# Side-chain swaps in a minibinder against a DUF4274 protein

The target is a DUF4274 domain-containing protein from Alphaproteobacteria.

Target sequence: MDYFRNLPNHPEYKTVTRIYKNAAGLDEIIIMTKVHWDYVAWLEAEENIDFAKWVVHFDKNPHEDWTLSHQLIYWLWYDECNRFRQGCKTPNSYPPMGYEGWGDEEWQYSSKN

Starting binder sequence: MKTKEELKKELKEKIERLNKFKKEVADGELSDSISPSEFTEKMWELHVEVLDVLDQLKELKKQ

Co-folded model of the target and the binder:
Amino acid sequence: MDYFRNLPNHPEYKTVTRIYKNAAGLDEIIIMTKVHWDYVAWLEAEENIDFAKWVVHFDKNPHEDWTLSHQLIYWLWYDECNRFRQGCKTPNSYPPMGYEGWGDEEWQYSSKN
Amino acid sequence: MKTKEELKKELKEKIERLNKFKKEVADGELSDSISPSEFTEKMWELHVEVLDVLDQLKELKKQ
């Protein structure tokens, strides 16, 4: 319930809603921030992850205290932590490796790249 | 306001804090000390701190 408290006035943390089919095949409103949706786009484009299957999976395995959106946010960030430990470059790897090597152009974060 | 060098120092510090937390989570060092809700709140906080510095750097680049 409180996972969006203290949301900053930052474009990357604006909430964005999308509709996915839940485990019963019904429309489910998923609310996450732009940062999370950019990570989803990266997973789909670069890691061949089917996020719609994540939505169905977690709807079948609900958390007693969280909304489906909060559960998805938790697992997206947990995935980021695991990929960071494995040395993988993700959209949220600021900077990817050896951050002293970043130029100003490297500060652009776009889901399409 | 802050200089580009001051912001780069802050950015390095904020990124190091975020990355340290990610490593502690992935290594299982925090599983007994924080709840799942505390994990999401901390990730939120750490990401926001990095993005705030990046925004200031982007603003300086426009000037």
């Amino acid at each position: 319930m409180d996972y969006f408290r203290n949301l900053p006035n930052h474009p990357e943390y604006k909430t964005v809603t999308r509709i996915y089919k839940n485990a019963a095949g019904l429309d489910e409103i998923i609310i996450m921030t732009k940062v999370h949706w950019d990570y989803v786009a990266w997973l789909e484009a670069e890691e061949n992850i089917d996020f719609a299957k994540w939505v169905v999976h977690f709807d079948k395995n609900p958390h007693e205290d969280w909304t489906l959106s909060h559960q998805l946010i938790y697992w997206l960030w947990y995935d980021e932590c695991n990929r960071f430990r494995q040395g993988c470059k993700t959209p949220n790897s600021y900077p990817p490796m050896g951050y002293e090597g970043w130029g100003d152009e490297e500060w652009q974060y776009s889901s399409k790249n | 306001m802050k200089t580009k060098e001051e912001l780069k120092k802050e950015l390095k510090e904020k990124i190091e804090r975020l990355n340290k937390f990610k490593k502690e989570v992935a290594d299982g060092e925090l599983s007994d000390s924080i709840s799942p809700s505390e994990f999401t709140e901390k990730m939120w906080e750490l990401h926001v701190e990095v993005l705030d510095v990046l925004d200031q750097l982007k603003e300086l680049k426009k000037q």

All structures and outcomes described here are computational predictions, and none has been confirmed by experiment.

## Binder positions along the target's aromatic surface

Swapping valine 50 to phenylalanine, in binder helix 3, lowers predicted affinity relative to the starting design. Val50 rests against target Tyr94, and the mutant cannot be placed on the target with confidence. The ring may be too large for this spot, but there are no reliable new contacts to show it.

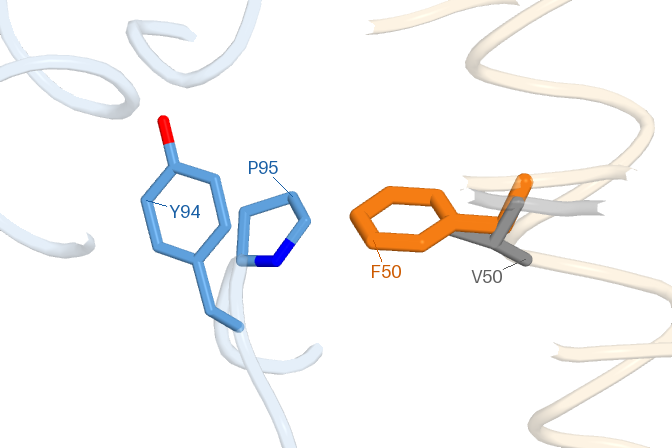
Valine 50 to phenylalanine, with the old side chain in gray, the new one in orange, and target Tyr94 and Pro95 in blue. Each close-up shows one of several predicted models, with close polar atoms joined by dashes; the description keeps to bonds found in a majority of the models.

Changing threonine 40 to histidine, also in helix 3, leaves predicted affinity about the same. Thr40 lies against target Tyr74 and Trp77. The imidazole trades Tyr74 for target Tyr3 and Ile73 and adds a hydrogen bond to Trp77, while binder Lys4 loses its salt bridge to target Asp104.

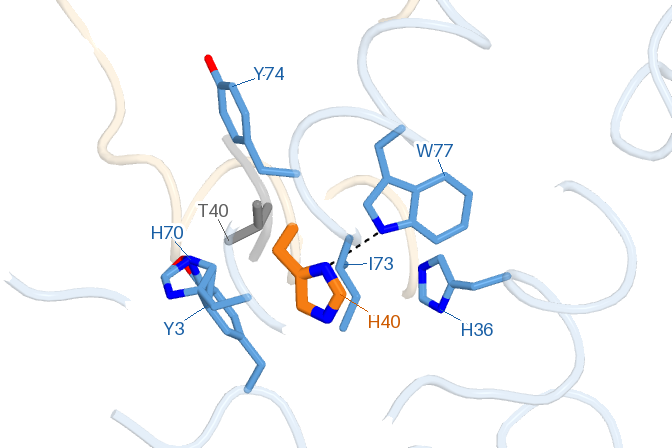
Threonine 40 to histidine, with target Tyr3, Ile73, Tyr74 and Trp77.

The aspartate 55 to glutamate mutant is computed to be neutral. Asp55, late in helix 3, forms a hydrogen bond with target His10, which the longer glutamate only grazes. That bond therefore seems to contribute little.

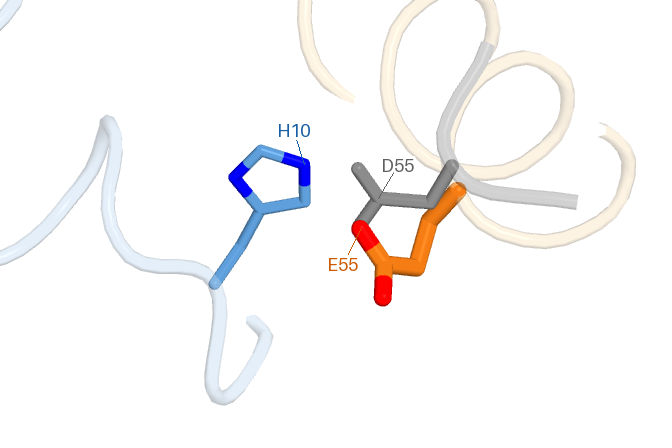
Aspartate 55 to glutamate, beside target His10.

In helix 1, swapping lysine 12 to valine makes no appreciable difference in silico. The lysine hardly reaches target Tyr99, and the valine instead makes a nonpolar contact with target Trp107, without evident benefit.

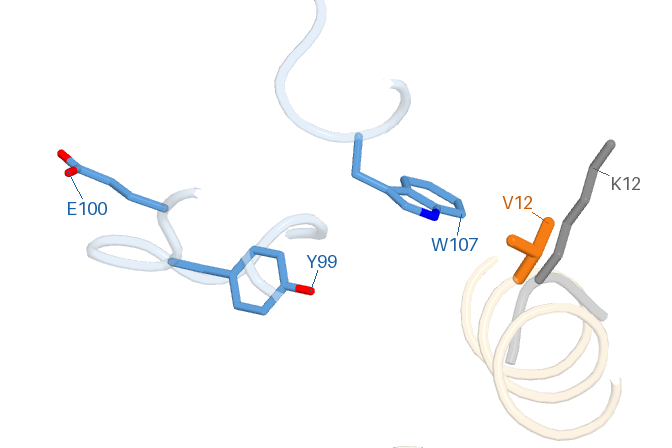
Lysine 12 to valine, with target Tyr99, Glu100 and Trp107.

The threonine 40 to glutamine mutant is predicted to bind about as well as the starting design. Glutamine retains the contacts with target Tyr74 and Trp77, and its amide forms a hydrogen bond with target His70. Elsewhere, a backbone hydrogen bond appears between binder Trp44 and target Tyr13, and binder Lys4 loses its salt bridge. These changes may offset one another.

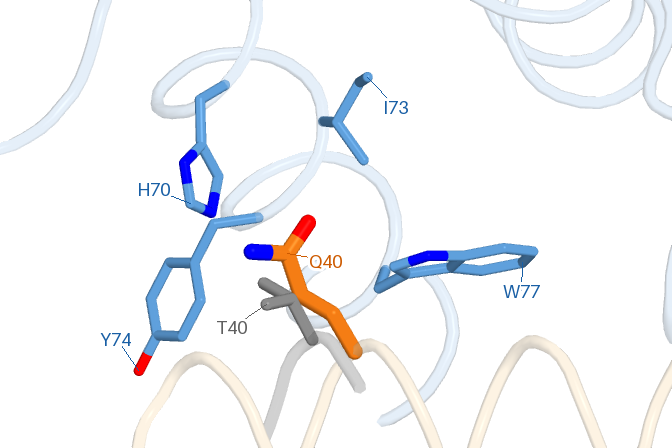
Threonine 40 to glutamine, with target His70, Ile73, Tyr74 and Trp77.

Swapping asparagine 19 to leucine in helix 1 is computed to be unfavorable. Asn19 sits against target Phe84, a plausible partner for a nonpolar side chain, yet the mutant has no dependable binding geometry. The contacts do not explain why.

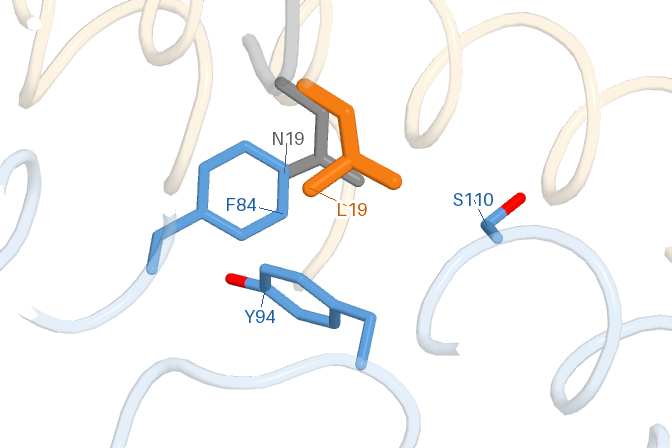
Asparagine 19 to leucine, with target Phe84, Tyr94 and Ser110.

With the swap of threonine 40 to valine, predicted affinity rises, and this mutant becomes the current lead. Valine has a methyl in place of the threonine hydroxyl and meets the same target rings, Tyr74 and Trp77. Binder His47 gains a hydrogen bond to target Tyr94, and binder Lys4 again loses its salt bridge. Since histidine and glutamine bring no gain, a compact nonpolar group appears to suit these rings better than added hydrogen bonds do.

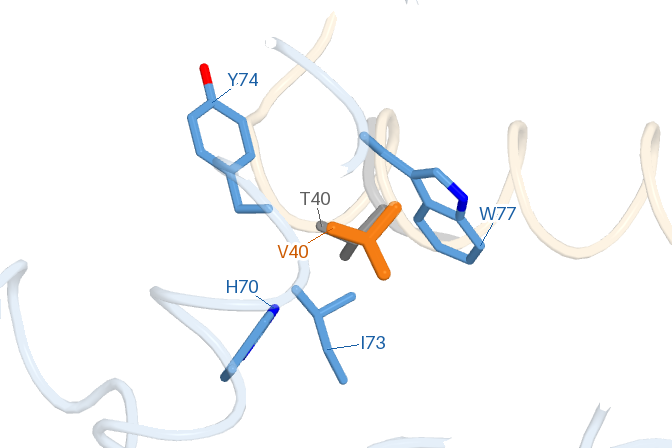
Threonine 40 to valine, with target His70, Ile73, Tyr74 and Trp77.

Changing proline 36 to tyrosine, near the start of helix 3, gives a mutant that matches the current lead in silico. Both side chains contact target Trp66 and Tyr74, and the tyrosine also reaches target His63. Helix 1 gains contacts, including a salt bridge from binder Lys8 to target Glu105, but binder His47 loses its contact with target Trp77 and its hydrogen bond to target Tyr94. The proline is retained.

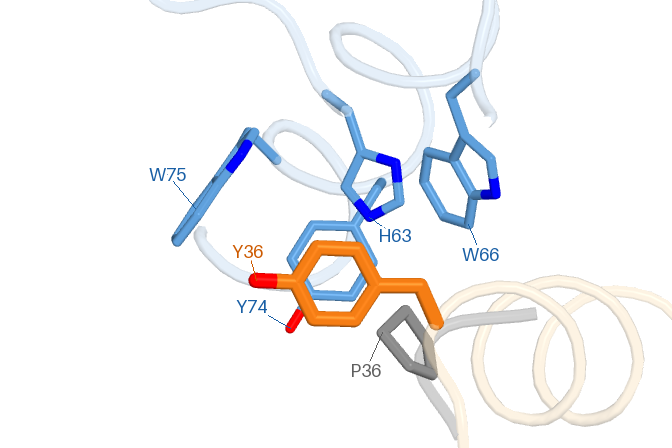
Proline 36 to tyrosine, with target His63, Trp66, Tyr74 and Trp75.

## The contact face of binder helix 1

Trimming leucine 11 to alanine has little effect on predicted affinity. In the current lead, Leu11 leans on target Trp102, whereas alanine has no persistent partner. This hydrophobic contact appears dispensable, although the swap is not adopted.

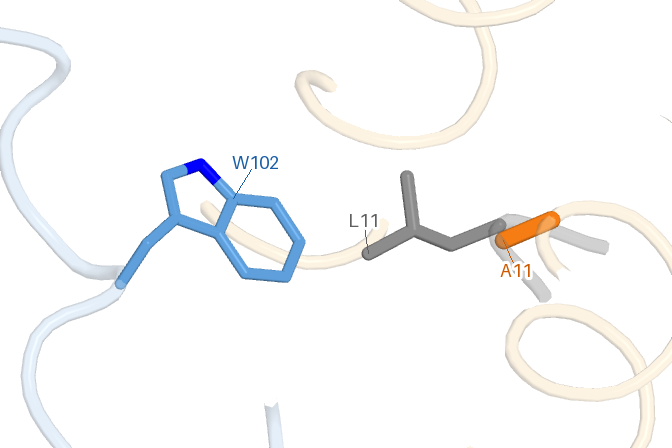
Leucine 11 to alanine, beside target Trp102.

Swapping aspartate 27 to phenylalanine is predicted to destabilize the complex. Asp27 lies along target Arg85 and forms a salt bridge with it, while the phenyl ring keeps only the packing. Binder Lys4 gains a salt bridge to target Glu105, but binder Leu11 leaves target Trp102, and binder His47 and Leu54 each lose an interaction with target Tyr94. The cost could come from the lost charge, the added bulk or these wider shifts.

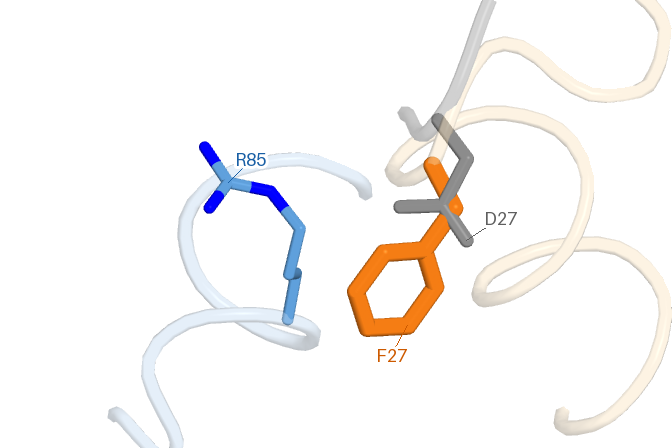
Aspartate 27 to phenylalanine, beside target Arg85.

For the lysine 22 to asparagine mutant, predicted affinity falls sharply. Lys22 stretches across target Glu80, Cys81 and Phe84 and pairs its charge with Glu80. No reliable complex is modelled with asparagine, probably because a short, neutral side chain can replace neither the long aliphatic contact nor the salt bridge.

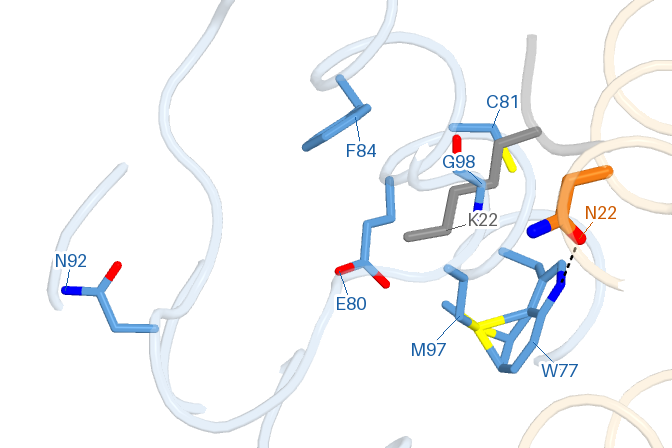
Lysine 22 to asparagine, with target Glu80, Cys81, Phe84 and Asn92.

## Binder helix 3 around target Trp77

The tryptophan 44 to threonine mutant outperforms the current lead by a wide margin in silico and replaces it, carrying Val40 along. The indole contacts target Phe4, Leu7, Tyr13, Thr33 and Trp77. The much smaller threonine fits against target Tyr3, Pro8 and Tyr13 and forms a hydrogen bond with Tyr3. Binder His47 also changes partners, gaining packing and a hydrogen bond with target Tyr13 while giving up its bond to target Glu80 and its contact with target Asn92. Despite its extensive contacts, the tryptophan may keep helix 3 from settling well against the target's N-terminal region.

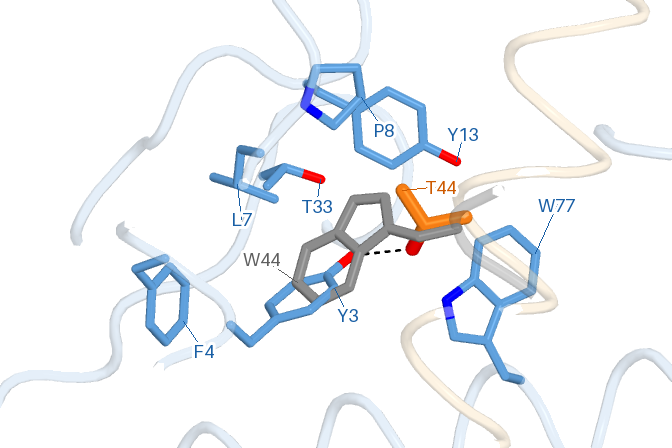
Tryptophan 44 to threonine, with target Tyr3, Phe4, Leu7, Pro8, Tyr13 and Trp77.

After the swap of phenylalanine 39 to proline, the design is predicted to bind worse. Phe39 spans target Tyr74, Trp77, Tyr78 and Cys81, of which proline reaches only Trp77. Other contacts rearrange, with binder Phe21 and Val25 meeting that tryptophan as binder His47 leaves it. Lost aromatic packing is a likely cause, and proline, which lacks a backbone amide hydrogen, may also distort the helix.

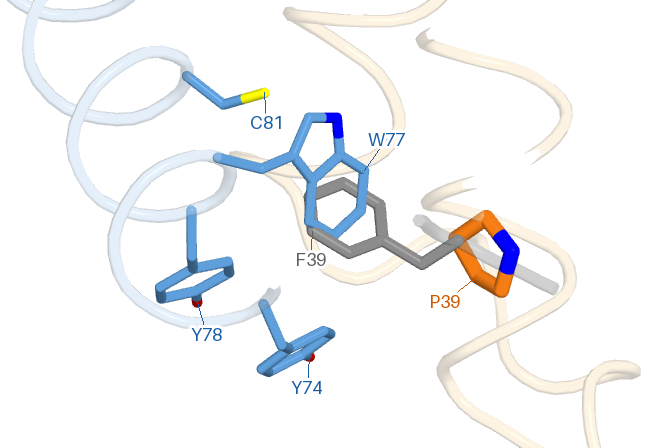
Phenylalanine 39 to proline, with target Tyr74, Trp77, Tyr78 and Cys81.

Swapping methionine 43 to tyrosine is predicted to stabilize the complex, and Tyr43 joins Val40 and Thr44 in the current lead. The ring preserves the methionine's contacts with target Trp77 and Cys81, and its hydroxyl adds hydrogen bonds to target Glu80 and Asn92. Nearby, binder His47 exchanges target Trp77 for Asn92, binder Val48 reaches target His10, and binder Ala26 leaves target Cys81. Tyrosine seems well matched to a site where a nonpolar surface borders polar groups.

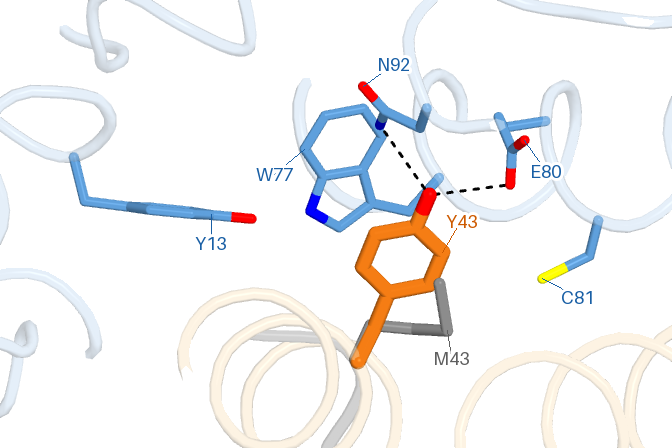
Methionine 43 to tyrosine, with target Trp77, Glu80, Cys81 and Asn92.

## The binder's C-terminal region

Predicted affinity holds steady on changing leucine 54 to isoleucine, so the current lead stands. Both isomers contact target Tyr94 and Trp107, which suggests that this patch tolerates either branching pattern.

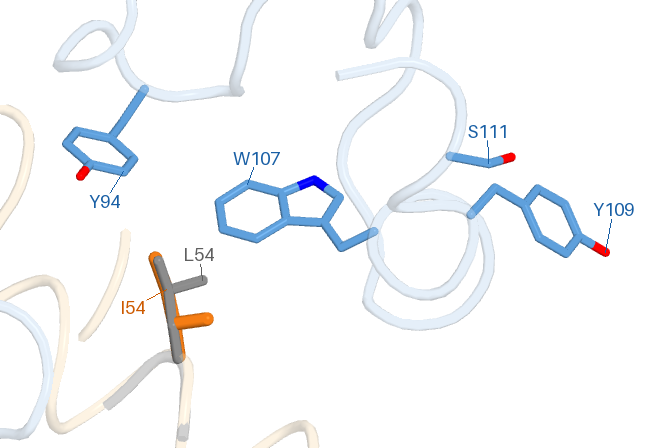
Leucine 54 to isoleucine, with target Tyr94, Trp107, Tyr109 and Ser111.

The lysine 61 to arginine swap, near the end of helix 3, is computed to be neutral. Lysine only brushes target Trp107, and arginine makes similarly marginal contact with target Asp104, Glu105 and Gln108, forming no salt bridge despite the nearby acids. A new contact between binder Lys8 and target Gly103 brings no evident advantage.

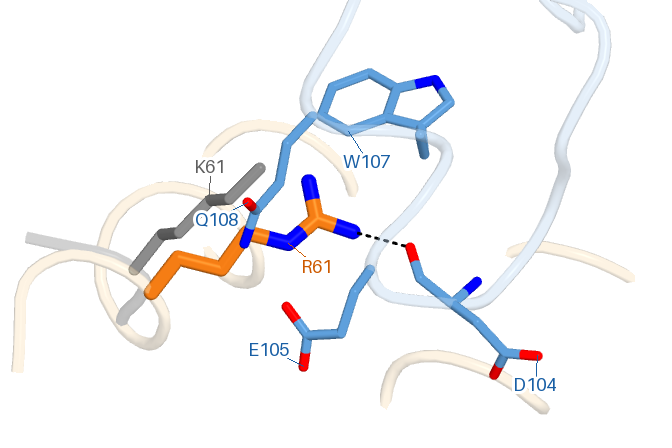
Lysine 61 to arginine, with target Asp104, Glu105, Trp107 and Gln108.

## The end of binder helix 1 and the start of helix 3

The phenylalanine 39 to tyrosine mutant underperforms the current lead in silico. Tyrosine still contacts target Tyr74, Trp77 and Tyr78 and forms hydrogen bonds to their backbone, while binder Ala26 gains a contact with target Asn82. Like proline, however, tyrosine loses the contact with target Cys81. Burying its hydroxyl may cost more than the new bonds return, or may push the ring out of place.

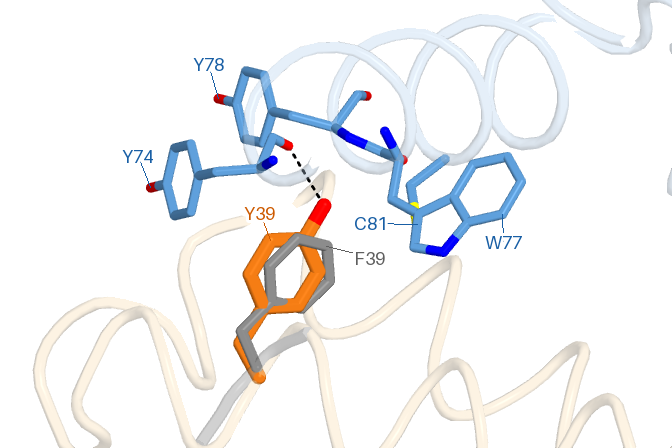
Phenylalanine 39 to tyrosine, with target Tyr74, Trp77, Tyr78 and Cys81.

Changing aspartate 27 to asparagine leaves predicted binding essentially unchanged. The neutral amide gives up the salt bridge and scarcely meets target Arg85, while binder Ala26 regains target Cys81. The charge pair thus seems dispensable, and the penalty for phenylalanine here more plausibly reflects its bulk or nonpolar character.

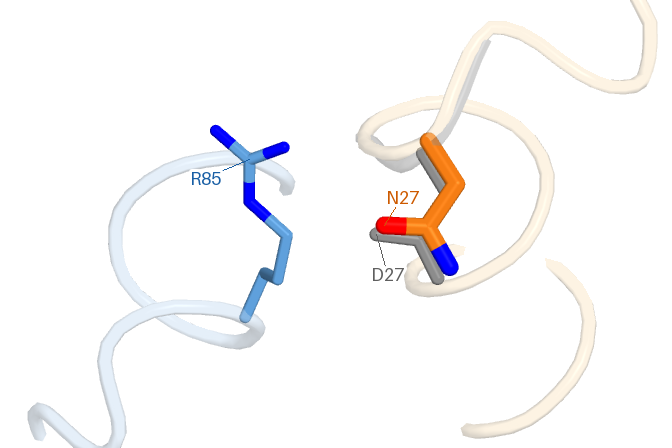
Aspartate 27 to asparagine, beside target Arg85.

The serine 37 to glutamate mutant is on a par with the current lead in silico and is not carried forward. Ser37 makes only glancing contact with target Met1 and Trp66. Glutamate lies against Met1, but a contact with a probably mobile chain end may be worth little.

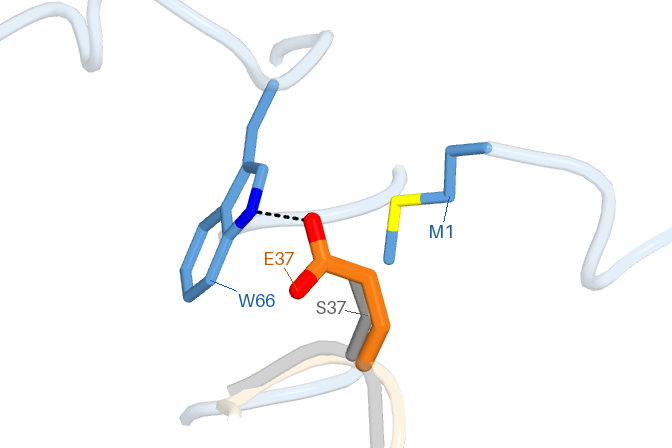
Serine 37 to glutamate, with target Met1 and Trp66.

## The interface as a whole

The best design combines threonine 40 to valine, methionine 43 to tyrosine and tryptophan 44 to threonine. It is predicted to bind far better than the starting design, and its interface is modelled with confidence.

Final binder sequence: MKTKEELKKELKEKIERLNKFKKEVADGELSDSISPSEFVEKYTELHVEVLDVLDQLKELKKQ

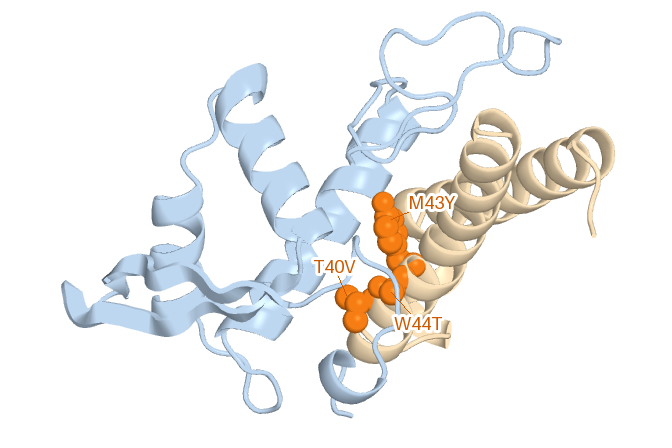
The final complex, with the target in pale blue, the binder in pale orange, and the side chains that differ from the start as orange spheres.

The predictions favor a binder whose helix 3 fits closely against the target's aromatic surface. They call for phenylalanine at binder position 39, against target Tyr74, Trp77, Tyr78 and Cys81, and a compact nonpolar residue such as valine at 40. At binder position 43 they favor tyrosine, which covers target Trp77 and Cys81 while bonding to Glu80 and Asn92. At 44 they strongly prefer the small, hydroxyl-bearing threonine, facing target Tyr3, Pro8 and Tyr13. On helix 1, they favor the length and positive charge of Lys22 opposite target Glu80, along with asparagine at 19 and a small polar residue at 27.

The predictions disfavor large aromatic rings at binder positions 27, 44 and 50, proline or tyrosine at 39, leucine at 19, and a short neutral residue at 22. Binder positions 11, 12, 36, 37, 54, 55 and 61 each tolerate the one swap tested without gain. Extra contacts or hydrogen bonds alone often leave predicted affinity unimproved, and the gains appear to come from matching side-chain size and polarity to the surface between target Tyr3, Tyr13 and Trp77.